# Design review: a minibinder for an M23B peptidase

The target was an M23B family peptidase from Gammaproteobacteria, possibly a single domain of the protein.

Target sequence: MAPRGSRFHRGLDIACYAGSEVYSVSAGIVTKIGYPYDPRHPIKGKLRYVEVQDGDGMRSRYFYVSPLVEVGDVVRRRELIGVTQGLINIYPGITDHFHFEVKSERGQFLNPHDYLDKKGVGY

Starting design: MISRSEVKLKDDKGNDDEVTWYVDEDGEIVRLILRPKDKGSKIAKRTVKNVKKNFPKAELEVKEV

Nothing was measured at the bench, and every structure and outcome described here is a computed prediction.

The 65-residue binder lay across several target strands and their adjoining loops. Its first two strands covered the target's Ile29, Thr31 and the stretch from Gln53 to Gly55. Its helix ran along the target segment from Glu70 to Arg76, pairing with acidic side chains and covering Val74. Each variant was built on the best design so far, the current lead, and compared with it.

## The loop after the second strand

The first variant made the substitution G27D, where the binder's glycine only grazed the target's Ala27. It was predicted to be very helpful and became the current lead. The aspartate lay against the target's Ser26, Ala27 and Arg77, hydrogen-bonded to the Ala27 backbone and formed a salt bridge with Lys119. A short polar side chain probably filled a spot that glycine left empty.

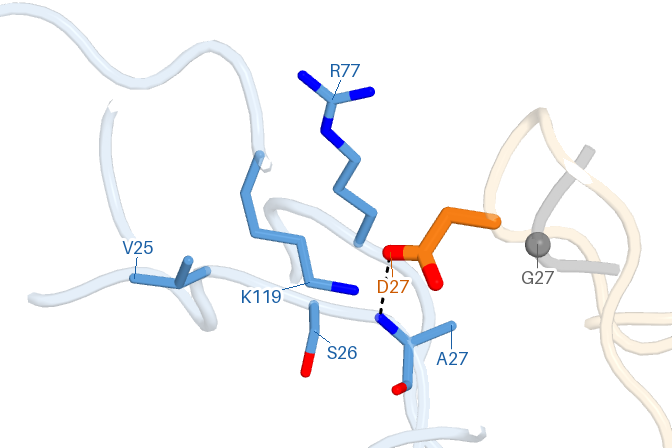
G27D beside the target's Ser26, Ala27, Arg77 and Lys119, with the old side chain gray, the new one orange and target residues blue. Dashes in these pictures mark polar contacts in a single prediction; the text follows the consensus of the predictions, so the two can differ.

## Along the helix

K42W and F55W came together. The binder's Lys42 had little contact with the target's Glu70, while Phe55 rested on the target's Val74, Val75 and Arg76. The pair was predicted to be very harmful and was dropped. Both tryptophans kept the old neighbours, so their contacts did not explain the loss, and neither could be blamed alone.

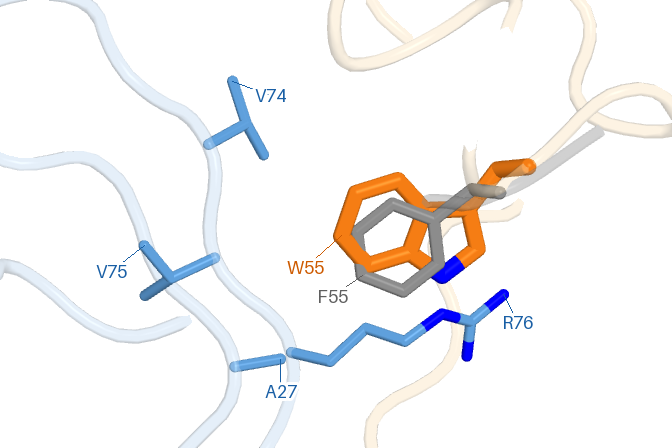
F55W near the target's Val74, Val75 and Arg76.

N50Y replaced a binder asparagine that touched the target's Asp73 and Val74 and hydrogen-bonded to the Val74 backbone. The prediction was strongly harmful, and the lead stood. No reliable binding arrangement emerged, perhaps because a large ring could not fit where the helix ran close to the target.

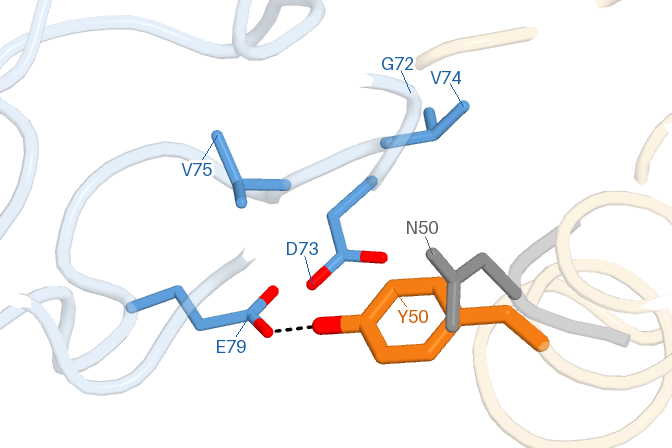
N50Y with the target's Asp73 and Val74.

## The sheet and its neighbouring loop

On the binder's second strand, W21F shrank a ring that lay on the target's Ile29, Gln53 and Asp54. This was predicted to be helpful and was carried forward. Phenylalanine covered the target's Gly28, Ile29, Asp54 and Gly55, and the binder's Val7 and Leu9 regained contacts. The smaller ring may have let the sheet settle more closely.

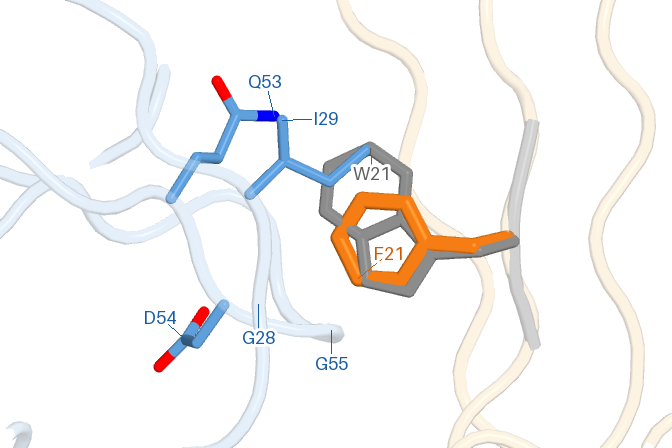
W21F against the target's Gly28, Ile29 and Gln53 to Gly55.

I29F enlarged a binder loop residue that just reached the target's Ala27, Gly28 and Val74. It was predicted to be harmful and was set aside. The ring pressed on all three, but the binder's Phe21 lost the target's Gly28 and Asp27 lost Ser26, suggesting that it displaced its neighbours.

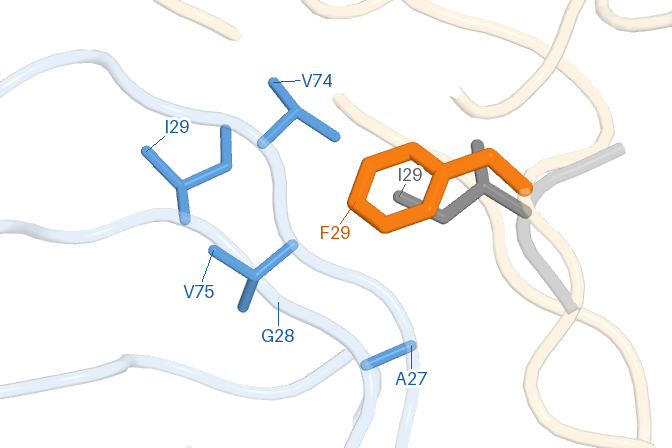
I29F beside the target's Ala27, Gly28 and Val74.

F21M exchanged the binder ring covering the target's Gly28, Ile29, Asp54 and Gly55 for a flexible chain. The swap was predicted to be harmless, with no gain, so phenylalanine stayed. Methionine kept all but Gly55, implying that hydrophobic reach mattered more than aromaticity.

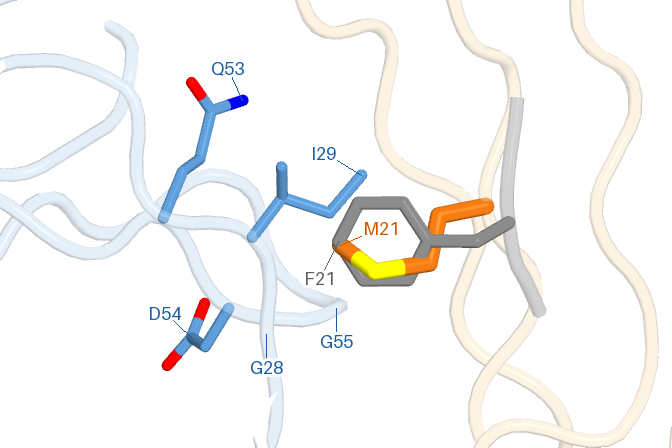
F21M over the target's Gly28, Ile29 and Asp54.

In the binder's third strand, L32Y altered a residue touching the target's Val74. The predicted effect was neutral, and the lead was unchanged. Tyrosine also reached the target's Ile29, apparently adding little to a patch already covered.

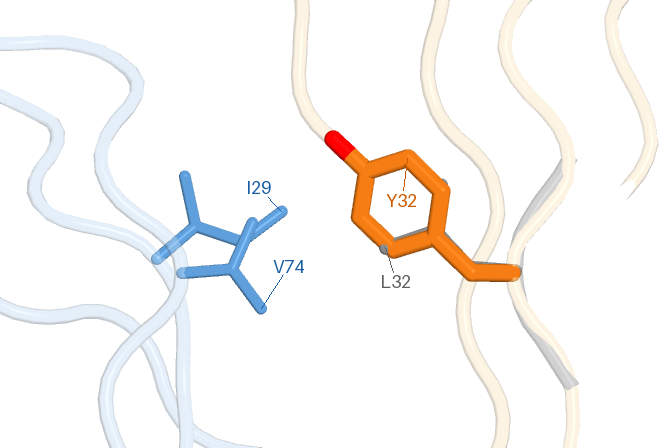
L32Y with the target's Ile29 and Val74.

V19F enlarged a second-strand binder residue resting on the target's Ile29. It too was predicted to be harmless, and was not kept. The ring met the same isoleucine while the binder's Leu9 lost it, so one contact may simply have replaced another.

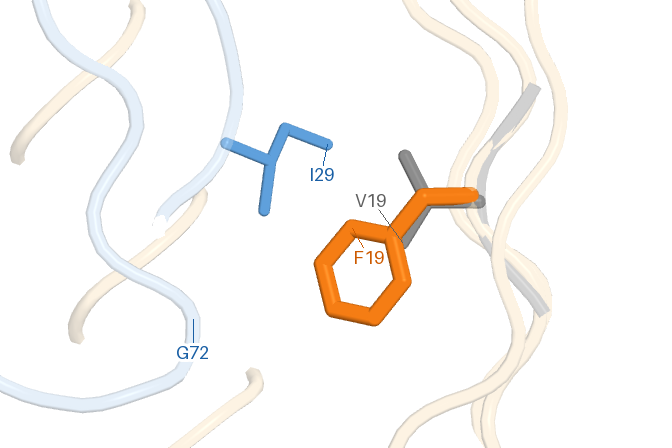
V19F near the target's Ile29 and Gly72.

## Around the rim

K42R changed the binder's helical lysine, which in the current lead formed a salt bridge with the target's Glu70. No difference was predicted, and lysine remained. Arginine made the same bridge, as expected from its matching charge.

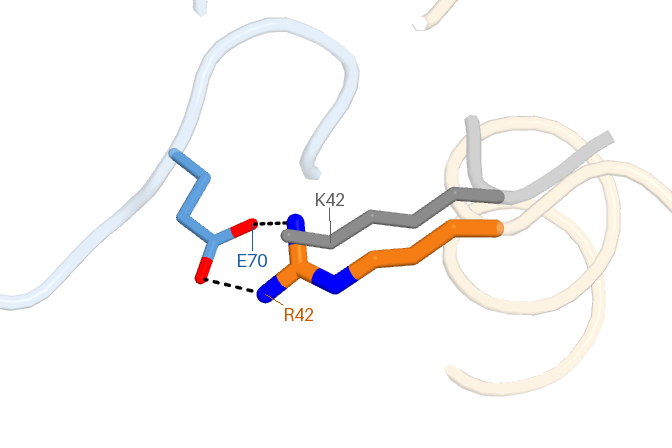
K42R with the target's Glu70.

D27N removed the charge from the binder loop residue lying against the target's Ser26, Ala27 and Arg77. This was predicted to be harmless, leaving the lead in place. Asparagine retained the Ala27 backbone hydrogen bond and the Arg77 contact, and bonded to Ser26. Shape and hydrogen bonding therefore seemed more important here than charge.

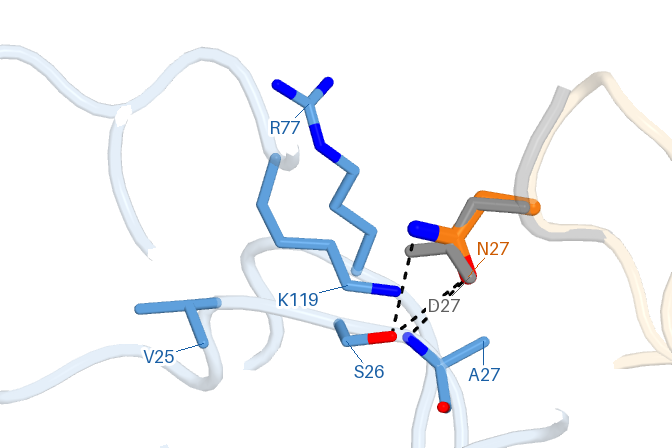
D27N among the target's Ser26, Ala27, Arg77 and Lys119.

V23A trimmed a second-strand binder residue that sat on the target's Gly55. The variant was predicted to match the lead and was not adopted. Alanine scarcely reached Gly55, suggesting that this contact contributed little.

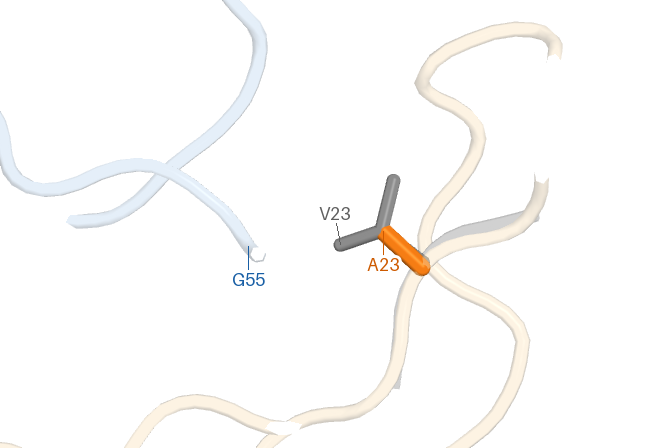
V23A beside the target's Gly55.

E6R reversed a charge on the binder's first strand, at a residue whose backbone hydrogen-bonded to the target's Gln53. The reversal was predicted to be harmless, and glutamate stayed. The bond persisted, presumably because it did not involve the side chain.

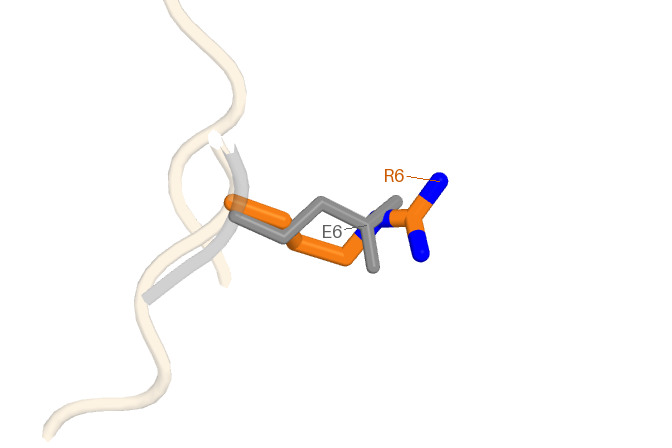
E6R, with no target residue close enough to be drawn.

## Across the sheet and helix

F21V and R46S shortened the binder's ring over the target's Gly28, Ile29, Asp54 and Gly55, and its helical arginine bridging to Glu70 and Asp73. Together they were predicted to be very harmful and were discarded. Valine reached only the target's Ile29, and serine lost the salt bridges. Either lost packing or lost charge pairing could have been responsible.

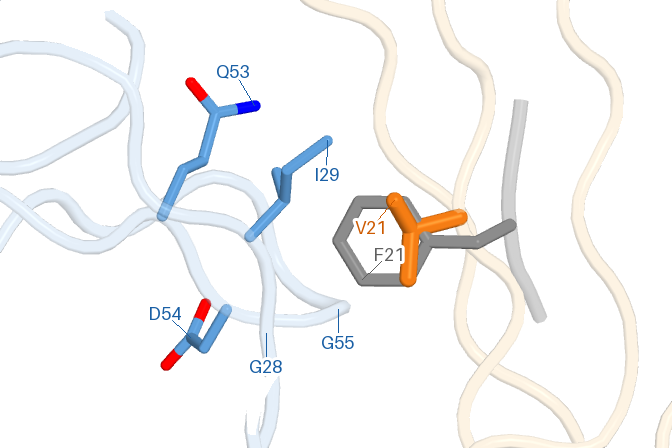
F21V with the target's Gly28, Ile29 and Gln53 to Gly55.

I43T and N54E both lay in the binder's helix. Ile43 brushed the target's Val71 and Gly72, while Asn54 hydrogen-bonded to the Val74 backbone, Arg76 and Glu79. The combination was predicted to be harmless and was not retained. Threonine made no lasting contact, and glutamate kept only the bond from its own backbone to Arg76. The original side chains appeared dispensable, although opposing effects could not be excluded.

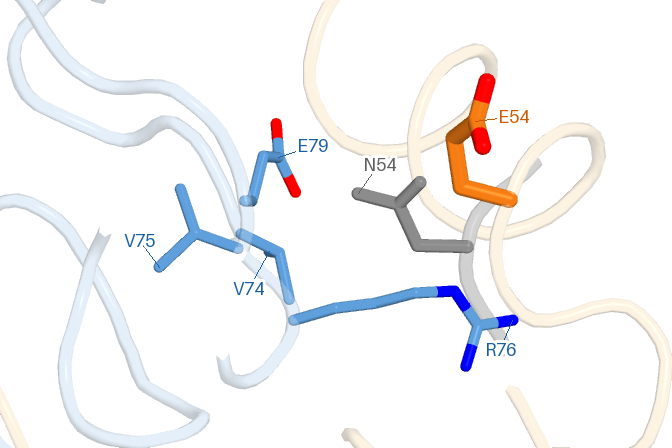
N54E near the target's Val74, Arg76 and Glu79.

S3T added a methyl group to a first-strand binder serine that hydrogen-bonded to the target's Gly55 backbone. Its predicted effect was negligible, so the lead held. Threonine's hydroxyl could serve the same role, and it kept the bond while touching the target's Asp56.

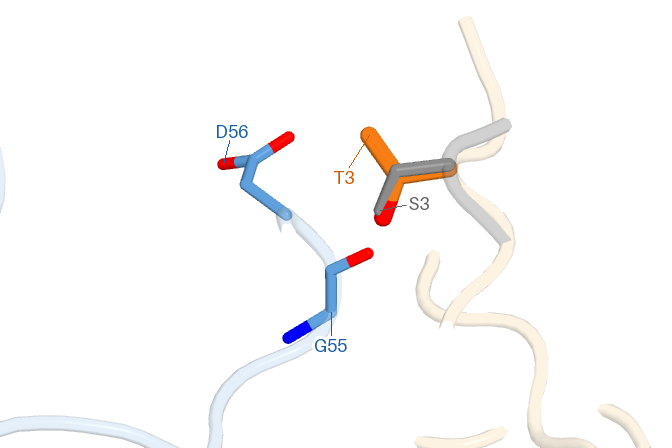
S3T with the target's Gly55 and Asp56.

## Around the target's Val74 and Gly55

I29F returned alongside N50T. The binder's Ile29 lightly touched the target's Ala27, Gly28 and Val74, while Asn50 lay on Asp73 and Val74 and bonded to the Val74 backbone. The pair was predicted to be helpful and became the current lead. Phenylalanine covered the target's Ala27, Gly28, Ile29 and Val74, and threonine preserved the asparagine's contacts. Because I29F alone had been harmful in the same lead, the gain probably came from N50T or from their interplay. Compact threonine may have eased the fit, but it was never tried alone.

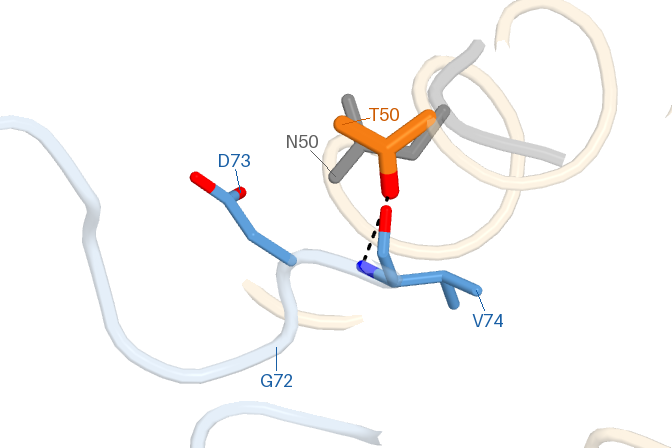
N50T against the target's Gly72, Asp73 and Val74.

S3T was repeated in this lead, where the binder's serine touched the target's Gly55 and Asp56 and hydrogen-bonded to Asp56. It was predicted to be harmless, and serine remained. Threonine bonded to the Gly55 backbone instead, suggesting that either partner would do.

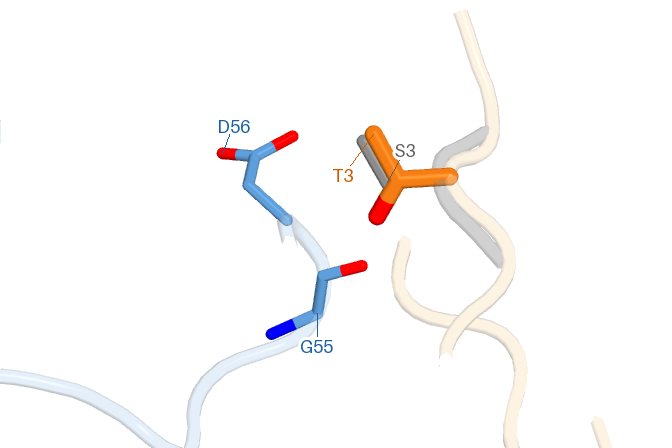
S3T beside the target's Gly55 and Asp56.

V51T put a hydroxyl on a binder helix residue resting on the target's Val74. The prediction showed no real change, and valine stayed. Threonine made only faint contact, perhaps tolerated because neighbouring residues still covered Val74.

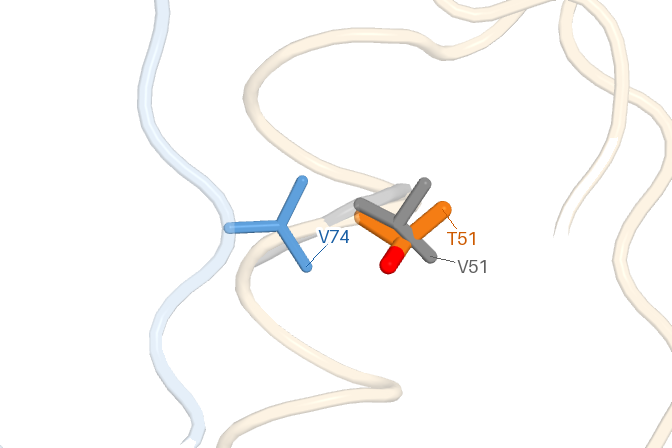
V51T with the target's Val74.

S5A removed the hydroxyl from a first-strand binder serine that bonded to the target's Gln53 and touched Gly55. The removal was predicted to be harmless and was not carried forward. Alanine kept only the Gly55 contact, so the hydrogen bond seemed to add little.

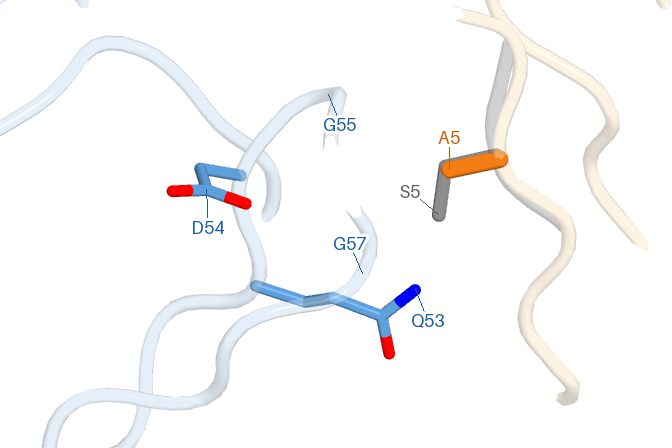
S5A near the target's Gln53 and Gly55.

## The whole interface

The best design carried W21F, G27D, I29F and N50T. It was predicted to bind far better than the start, with a confidently modelled interface.

Final design: MISRSEVKLKDDKGNDDEVTFYVDEDDEFVRLILRPKDKGSKIAKRTVKTVKKNFPKAELEVKEV

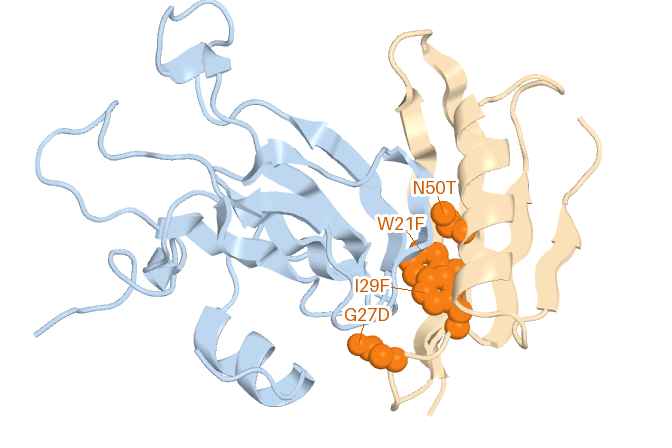
The final complex, with the target pale blue, the binder pale orange and the side chains that differ from the start as orange spheres.

The predictions favored a short polar side chain, aspartate or asparagine, at binder position 27, hydrogen-bonding to the target's Ala27 backbone. At binder position 21 they favored a medium-sized hydrophobe, phenylalanine or methionine, over the target's Gly28, Ile29 and Asp54. Binder position 50 suited a small polar residue bonding to the target's Val74 backbone, and phenylalanine at binder position 29 was favored only alongside Thr50.

The binder's Arg46, paired with the target's Glu70 and Asp73, and its Phe55, on the target's Val74 to Arg76, looked worth preserving, though each was changed only within a pair. Binder positions 3, 5, 6, 19, 23, 32 and 51 tolerated the substitutions tried. The predictions argued against tyrosine at binder position 50, I29F alone, tryptophans at 42 and 55 together, and shortening 21 and 46 together. Extra bulk, or a longer set of contacts, did not by itself improve predicted binding.